Fitting a nanobody to the surface of GroES

A surface that mixes charged and oily side chains is awkward to bind. Covering the oily parts is favorable, but each buried charge loses its water and needs a new partner. This site on GroES, the bacterial co-chaperonin, poses that problem with glutamates and lysines set among hydrophobic residues on strands and loops.

The binder is a nanobody, whose three binding loops are called CDR1, CDR2 and CDR3. Each mutant is made from the best design so far, the incumbent, and compared with it. All structures and outcomes come from a model that predicts the complex and scores its interface, with nothing measured at the bench. Residues are numbered sequentially along each chain, not by an antibody scheme.

The target sequence: MKIRPLDDRVVVEPSEPEEKTAGGIVLPDTAREKPLHGKVIAAGPGKLLEKSGERGKMSVKVGDTVIYGKYSGTEVELEGEKYVILRESDILAIQE

The starting nanobody: EVQLVESGGGLVQPGGSLRLSCAASGFLVYYSSVSWVRQAPGKGLEWIGKIYAFGVTEYNPSLKSLVTISRDNSKNTLYLQMNSLRAEDTATYYCAKLRFGGRFDAYNIGALAYWGQGTTVTVSS

Backbone model:
Amino acid sequence: MKIRPLDDRVVVEPSEPEEKTAGGIVLPDTAREKPLHGKVIAAGPGKLLEKSGERGKMSVKVGDTVIYGKYSGTEVELEGEKYVILRESDILAIQE
Amino acid sequence: EVQLVESGGGLVQPGGSLRLSCAASGFLVYYSSVSWVRQAPGKGLEWIGKIYAFGVTEYNPSLKSLVTISRDNSKNTLYLQMNSLRAEDTATYYCAKLRFGGRFDAYNIGALAYWGQGTTVTVSS
């Protein structure tokens, strides 16, 4: 079963694992302000534009590697695997 | 409990084709990322490519024209199709999975946590 993101949303597989100290204690993420990377595995059709009734063109497509903020989007879990759903505006850059 | 078992290796002539299989258990291949990796005799590990959840694929640029990764979700099995094989493609081929999708999984073989036993491909006249 495949998730179908709505509007300008994308589903991203994060590339960065959770970091731990040598003693196994997880440091608070607020001490680490670096953005995250991830692979877009599904993308929505674009935001519905009220004035025209057409959909805005997505700047991001399936297969892109994207850079996004650490606290952006919503985490979801599918069959024991973690993903993040982001809006297009949550994406800082596409890595080429 | 996560297990990966490769099969389909063997002797093939130069220019030939071969399809390797990776039977998975303990996780669903549709929702997971799995990589193919090879090691030629006396050489280091070489990343071939990765299939992500929902079917997105990514390949080593030097091998992209020669290989295709696919899957059969009903059999929970991944495949590596190799075409136009050369003697330099002689290697042990592995499928491998991260414990968690990490930042290094596309290019960092050292982050792969679950490995199969490997299947050997020999390309020779």
């Amino acid at each position: 079963m495949k998730i179908r993101p709505l509007d300008d949303r994308v589903v991203v597989e994060p590339s960065e694992p959770e970091e731990k100290t040598a003693g196994g204690i997880v440091l608070p993420d607020t001490a680490r302000e670096k953005p995250l990377h991830g692979k877009v595995i599904a993308a929505g059709p674009g935001k519905l534009l009220e004035k025209s009734g057409e959909r805005g063109k997505m700047s991001v497509k399936v297969g892109d590697t994207v850079i996004y903020g650490k606290y952006s989007g919503t985490e979801v879990e599918l069959e024991g695997e973690k993903y993040v759903i982001l809006r297009e505006s949550d994406i800082l850059a596409i890595q080429e | 409990e996560v297990q990966l078992v490769e099969s389909g290796g063997g002797l093939v002539q130069p220019g030939g084709s071969l399809r390797l299989s990776c039977a998975a258990s303990g996780f669903l291949v549709y929702y997971s990322s799995v990589s193919w990796v090879r090691q030629a005799p006396g050489k280091g590990l070489e990343w071939i490519g990765k299939i992500y959840a929902f079917g997105v694929t990514e390949y080593n640029p030097s091998l992209k024209s020669l290989v295709t990764i696919s899957r059969d979700n009903s059999k929970n099995t991944l495949y590596l199709q190799m075409n136009s094989l050369r003697a330099e493609d002689t290697a042990t081929y592995y499928c491998a999975k991260l414990r968690f999708g990490g930042r290094f999984d596309a290019y960092n073989i050292g982050a792969l946590a679950y490995w199969g036993q490997g299947t050997t491909v020999t390309v020779s006249s």

The first mutant changes tyrosine 52 to leucine in CDR2 and arginine 103 to asparagine in CDR3. Tyr52 rests against the target's Glu13, Lys39 and Ile41, while Arg103 has no steady partner. Predicted binding is much weaker, and the model cannot place the nanobody reliably. Losing the broad aromatic ring is a plausible cause, though the two mutations cannot be separated.

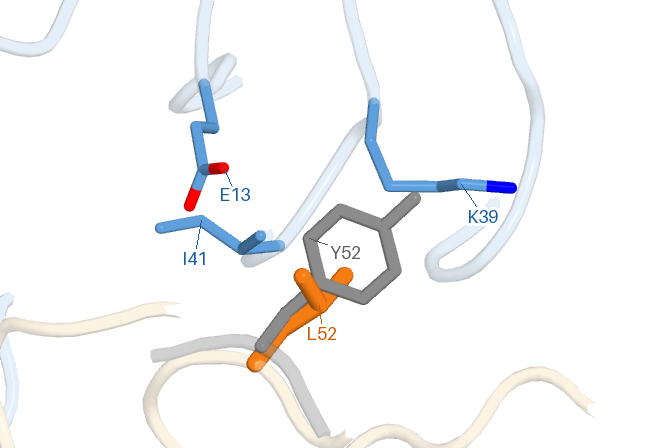
Tyrosine 52 to leucine, overlaid on the earlier pose, with the old side chain gray, the new one orange and target residues Glu13, Lys39 and Ile41 blue. The close-ups each come from a single predicted structure, whose polar contacts are dashed; the description keeps to bonds found in a majority of the models.

Next come serine 33 to lysine in CDR1 and glutamate 58 to tryptophan in CDR2. Ser33 hydrogen bonds to the target's Glu13, and Glu58 forms a salt bridge with its Lys39. Predicted affinity decreases sharply, and no dependable pose emerges. Both mutations put more bulk where a polar contact was, so either could be responsible.

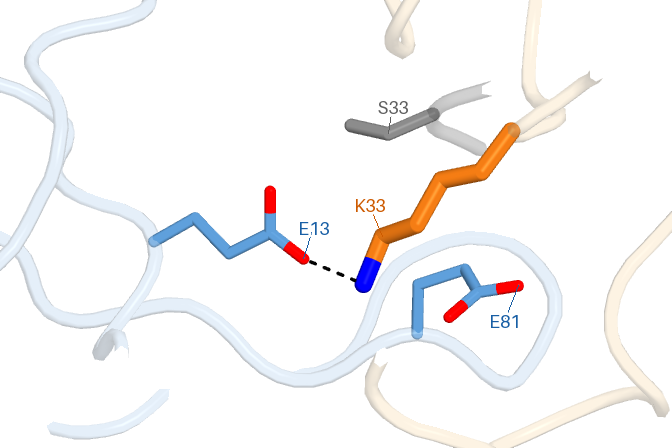
Serine 33 to lysine, with target residues Glu13 and Glu81.

Changing serine 33 to tyrosine alone replaces the same hydrogen bond partner of the target's Glu13. This is computed to be highly unfavorable, leaving the binding geometry uncertain. Tyrosine also has a hydroxyl, but carries it at the end of a large ring that probably does not fit here.

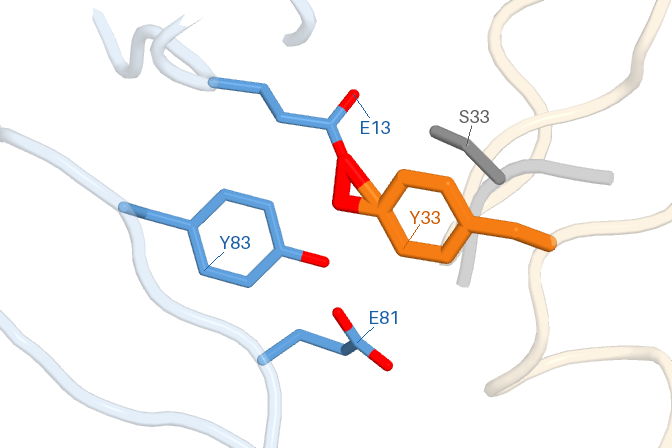
Serine 33 to tyrosine, with target residues Glu13, Glu81 and Tyr83.

Arginine 103 to glutamine removes a charge from CDR3, at a residue with no consistent hold on GroES. Predicted binding is about the same, so the starting design stays. The pose shifts, but glutamine finds no lasting contact either, suggesting that this side chain contributes little in this design.

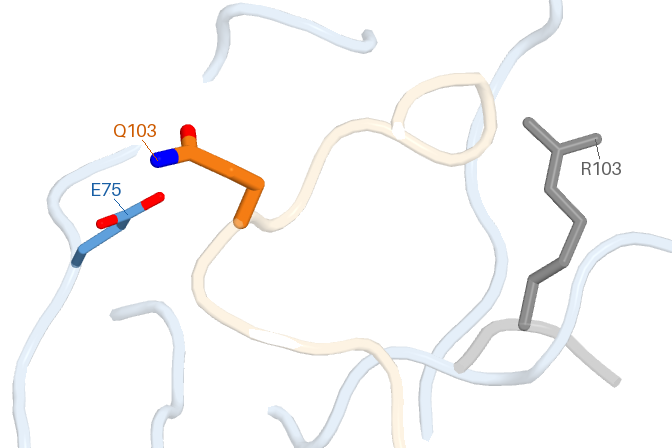
Arginine 103 to glutamine near the target's Glu75, with the old binder overlaid on the new pose.

In CDR2, valine 56 to serine alters a residue that leans on the target's Ile41. The mutation is predicted to weaken binding greatly, and the model settles on no convincing arrangement. A small polar side chain is probably a poor substitute for valine's branched hydrocarbon against an isoleucine.

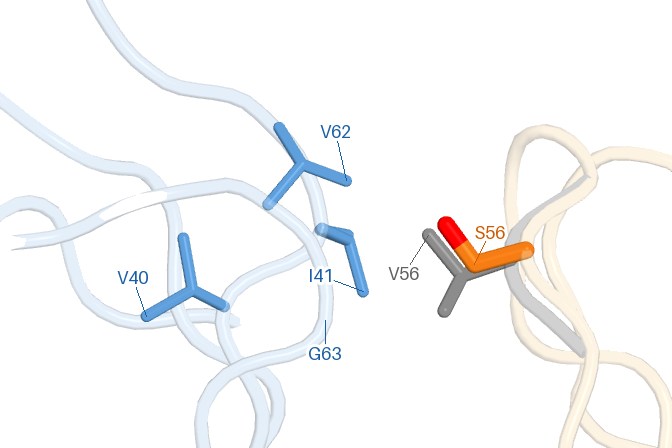
Valine 56 to serine, overlaid on the earlier pose, with target residues Val40, Ile41, Val62 and Gly63.

A CDR3 mutant combines phenylalanine 100 to isoleucine with aspartate 105 to proline. Phe100 only grazes the target's Glu16, and Asp105 has no regular contact. Predicted binding is stronger, and this mutant becomes the incumbent. Ile100 sits against the target's Gly80, and Pro105 brushes its Ser15. The unchanged Arg103 now meets Pro14 on GroES and forms a salt bridge with Glu75. Proline may stiffen the loop, and shedding a negative charge may suit this acidic surface, but the credit belongs to the pair.

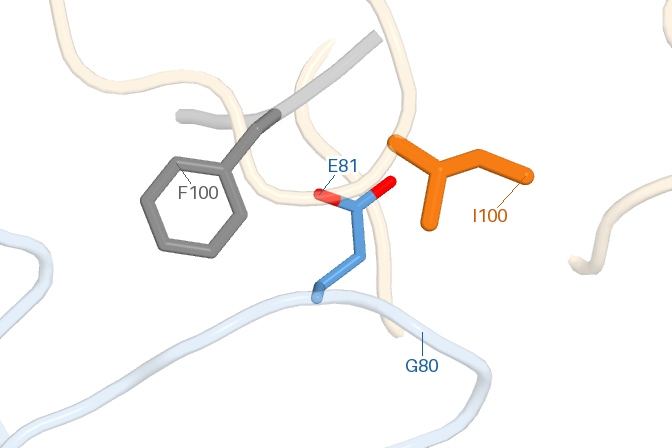
Phenylalanine 100 to isoleucine near the target's Gly80 and Glu81, with the old binder overlaid on the new pose.

On that background come tyrosine 31 to arginine in CDR1 and alanine 53 to valine in CDR2. Tyr31 lies against the target's Leu78 and Glu79, and its backbone hydrogen bonds to the target's Tyr83, which Ala53 also touches. The mutant is far inferior by the score and has no trustworthy pose. Arginine may cover the leucine poorly, or valine may crowd Tyr83.

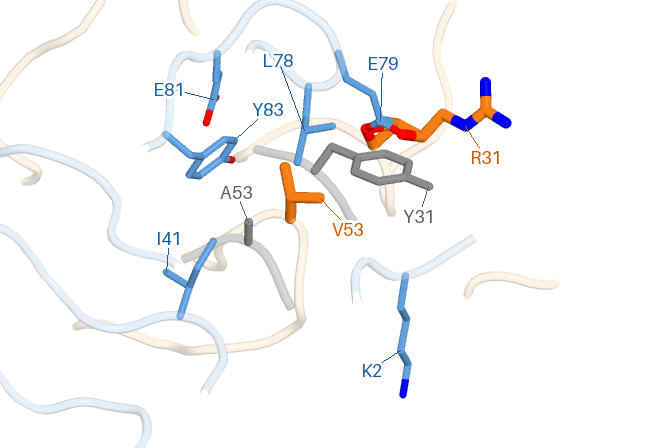
Tyrosine 31 to arginine and alanine 53 to valine, with target residues including Leu78, Glu79 and Tyr83.

Another mutant pairs tyrosine 31 to leucine with serine 32 to arginine. It replaces the ring lying on the target's Leu78 and Glu79, along with a serine that touches and hydrogen bonds to its Glu81. Predicted affinity drops steeply, and the model is unsure where the nanobody sits. Arginine complements glutamate in charge but may be too long for this spot, and the lost ring could matter as much.

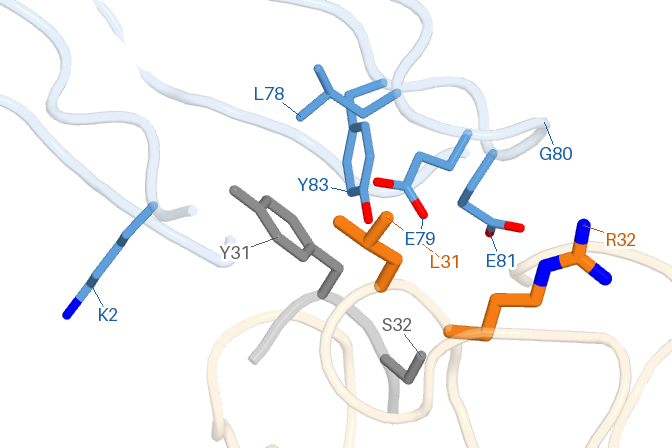
Tyrosine 31 to leucine and serine 32 to arginine, with target residues including Leu78, Glu79 and Glu81.

Leucine 28 to lysine in CDR1 comes with arginine 103 to methionine. Leu28 touches the target's Glu79, while Arg103 lies along its Pro14 and Glu16 and pairs with Glu75. Predicted affinity is essentially unchanged, and the incumbent stays. Lys28 touches Glu79 without forming a salt bridge. Met103 spreads across Pro14, Ser15 and Glu16 and makes a backbone-to-backbone hydrogen bond with Glu16, which may offset the lost charge pair.

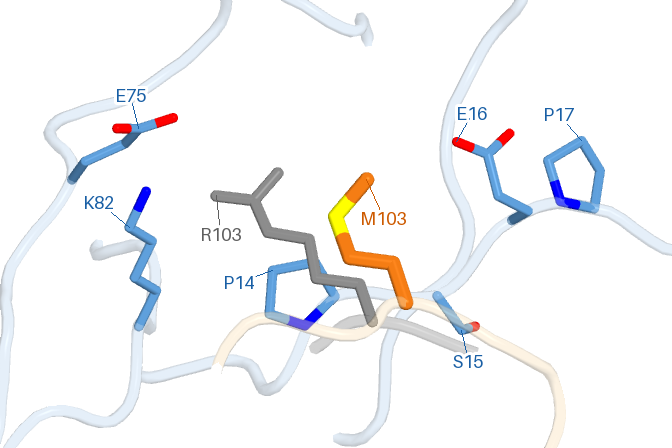
Arginine 103 to methionine, with target residues including Pro14, Ser15, Glu16 and Glu75.

The next mutations are tyrosine 31 to phenylalanine and, in CDR2, phenylalanine 54 to methionine. Tyr31 covers the target's Leu78 and Glu79, and Phe54 covers its Ile41 and Leu78. Together they are computed to be unfavorable. Phe31 keeps the tyrosine's contacts and adds the target's Met1, while Met54 keeps Ile41 but trades Leu78 for Ile3. The binder's Tyr30 also stops leaning on the target's Lys2. Either the missing hydroxyl or the missing ring could account for the decline.

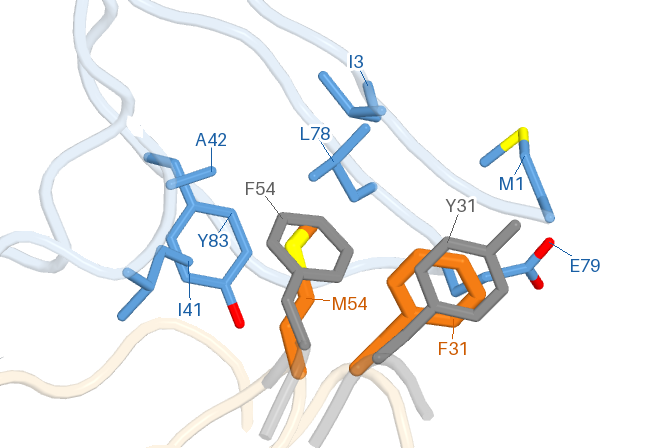
Tyrosine 31 to phenylalanine and phenylalanine 54 to methionine, with target residues including Met1, Ile3, Ile41 and Leu78.

Within CDR1, leucine 28 to threonine accompanies tyrosine 30 to asparagine. Leu28 rests on the target's Glu79, while Tyr30 lies against its Met1 and Lys2 and hydrogen bonds to the Lys2 backbone. Predicted affinity increases, and both mutations are carried forward. Thr28 hydrogen bonds to Glu79 through both backbone and side chain, whereas Asn30 has no steady partner. Elsewhere, Phe54 gains contact with the target's Ile3, and Ile100 with its Glu81. A hydroxyl plausibly suits a carboxylate better than leucine does, though neither mutation is tested alone.

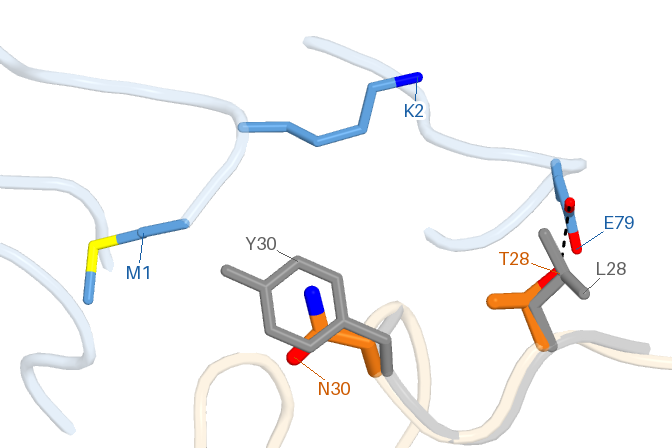
Leucine 28 to threonine and tyrosine 30 to asparagine, with target residues Met1, Lys2 and Glu79.

Serine 32 to tyrosine changes only the residue that nestles against the target's Glu81 and hydrogen bonds to it. Predicted binding is far weaker, with no reliable placement of the nanobody. As with arginine at this position, the likely trouble is a large side chain in a space suited to a small one.

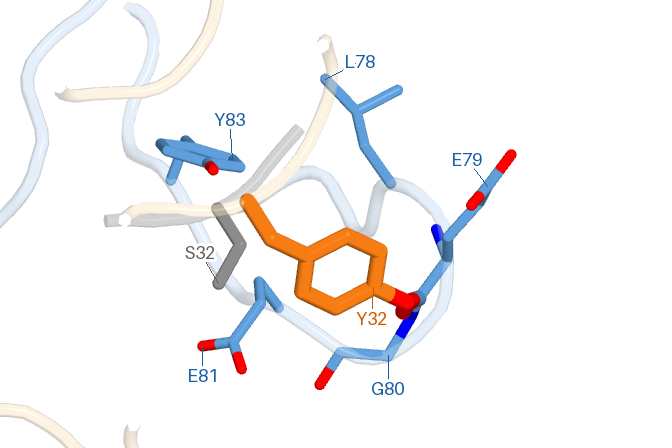
Serine 32 to tyrosine, with target residues including Gly80, Glu81 and Tyr83.

Serine 33 to lysine and arginine 103 to asparagine now appear together. Ser33 bonds to the target's Glu13, and Arg103 contacts its Pro14 and Glu75. The combination is predicted to weaken binding severely. Lys33 nonetheless forms salt bridges with Glu13 and Glu81, and Asn103 keeps Pro14 and bonds backbone to backbone with Glu16. The Glu75 bridge is gone, however, and the binder's Ser32 no longer fits closely against Glu81. The new charge pairs apparently cannot repay what is disturbed.

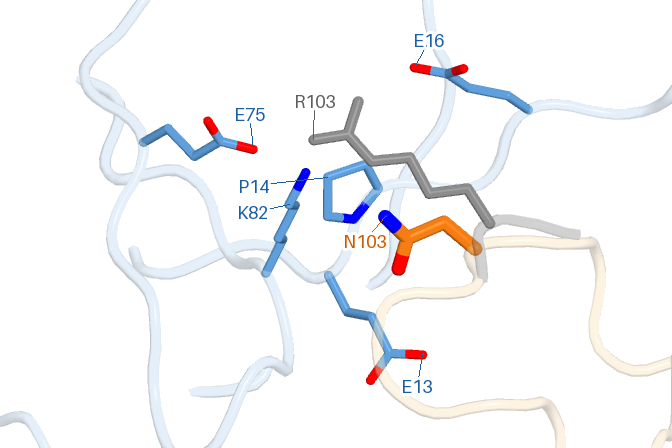
Arginine 103 to asparagine, with target residues including Pro14, Glu16 and Glu75.

Serine 33 to asparagine offers the target's Glu13 an amide in place of a hydroxyl. By the score, this mutant is far inferior. Asn33 still hydrogen bonds to Glu13 and also presses against it, but the binder's Lys50 loses its salt bridge to that glutamate, and Ser32 loses its close fit with the target's Glu81. Even modest extra bulk seems to upset the surrounding polar network.

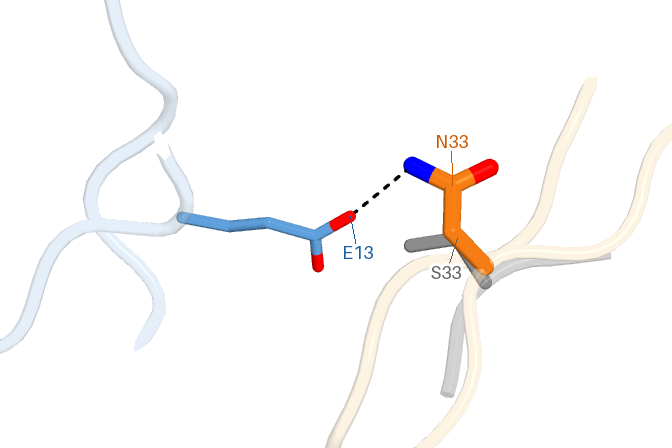
Serine 33 to asparagine, with target residue Glu13.

Threonine 28 to valine is paired with phenylalanine 104 to leucine in CDR3. Thr28 hydrogen bonds to the target's Glu79, and Phe104 only skims its Ser15 and Glu16. Predicted affinity decreases. Val28 touches Glu79 without hydrogen bonding, Leu104 scarcely reaches Glu16, and Ile100 loses the target's Glu81. Valine has nearly the shape of threonine, so the missing hydroxyl is a reasonable suspect, although the leucine may contribute.

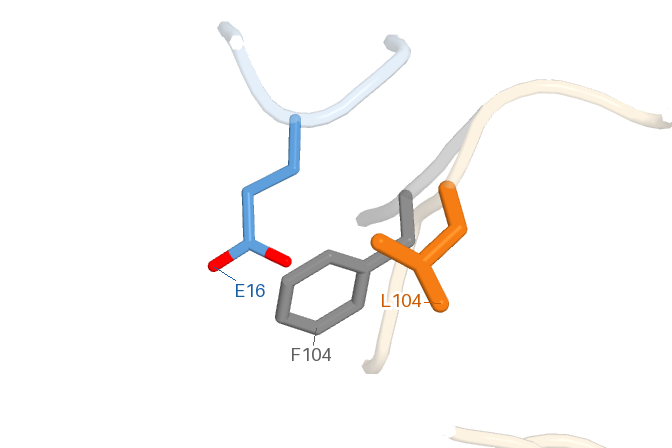
Phenylalanine 104 to leucine, with target residue Glu16.

Phenylalanine 104 to serine, on its own, replaces the ring that lightly touches the target's Ser15 and Glu16. The mutation is computed to be favorable and is kept. The backbone of Ser104 now hydrogen bonds to the backbone of Ser15. Since that bond does not use the new hydroxyl, the benefit may come from a smaller side chain letting the loop approach more closely.

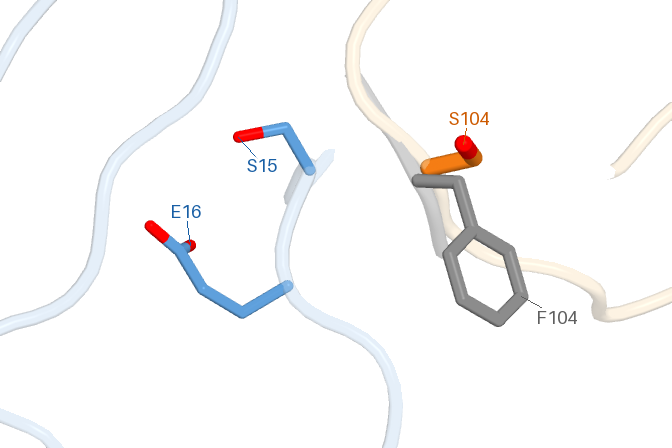
Phenylalanine 104 to serine, with target residues Ser15 and Glu16.

This mutant is the best of the series. It differs from the start by Thr28, Asn30, Ile100, Ser104 and Pro105, and its predicted binding is far stronger. The interface is modelled with confidence, and in it Asn30 hydrogen bonds to the backbone of the target's Met1.

The final nanobody: EVQLVESGGGLVQPGGSLRLSCAASGFTVNYSSVSWVRQAPGKGLEWIGKIYAFGVTEYNPSLKSLVTISRDNSKNTLYLQMNSLRAEDTATYYCAKLRIGGRSPAYNIGALAYWGQGTTVTVSS

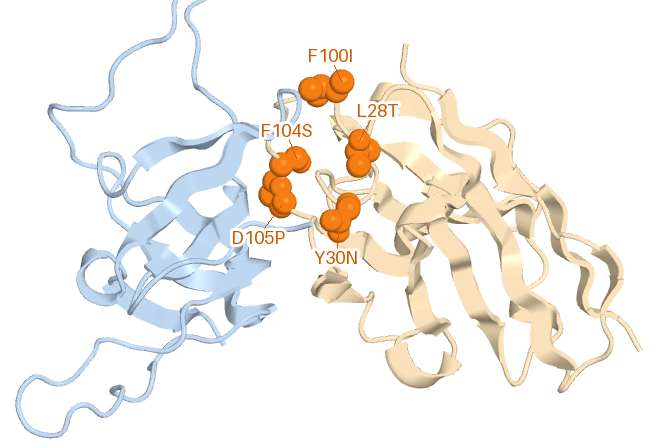
The whole final complex, with GroES pale blue, the nanobody pale orange and side chains that differ from the start as orange spheres.

The predictions favor a binder that gives this target's charges closely fitted partners. Small hydroxyl side chains serve in CDR1, with Thr28, Ser32 and Ser33 meeting the target's Glu79, Glu81 and Glu13 respectively. The binder's Lys50 and Lys97 add salt bridges to Glu13 and Glu81, though neither lysine is varied, and its Glu58 pairs with the target's Lys39. Aromatic and hydrophobic side chains at binder positions 31, 52, 53, 54 and 56 cover the patch around Ile41, Leu78 and Tyr83 on GroES. In CDR3, the predictions favor Ile100 together with Pro105, and serine at 104, while position 103 shows some tolerance.

They disfavor larger residues at 32 and 33, even ones with a complementary charge, and a small polar residue at 56. Replacing Tyr31, Tyr52 or Phe54 also looks risky, although that evidence comes only from paired mutations.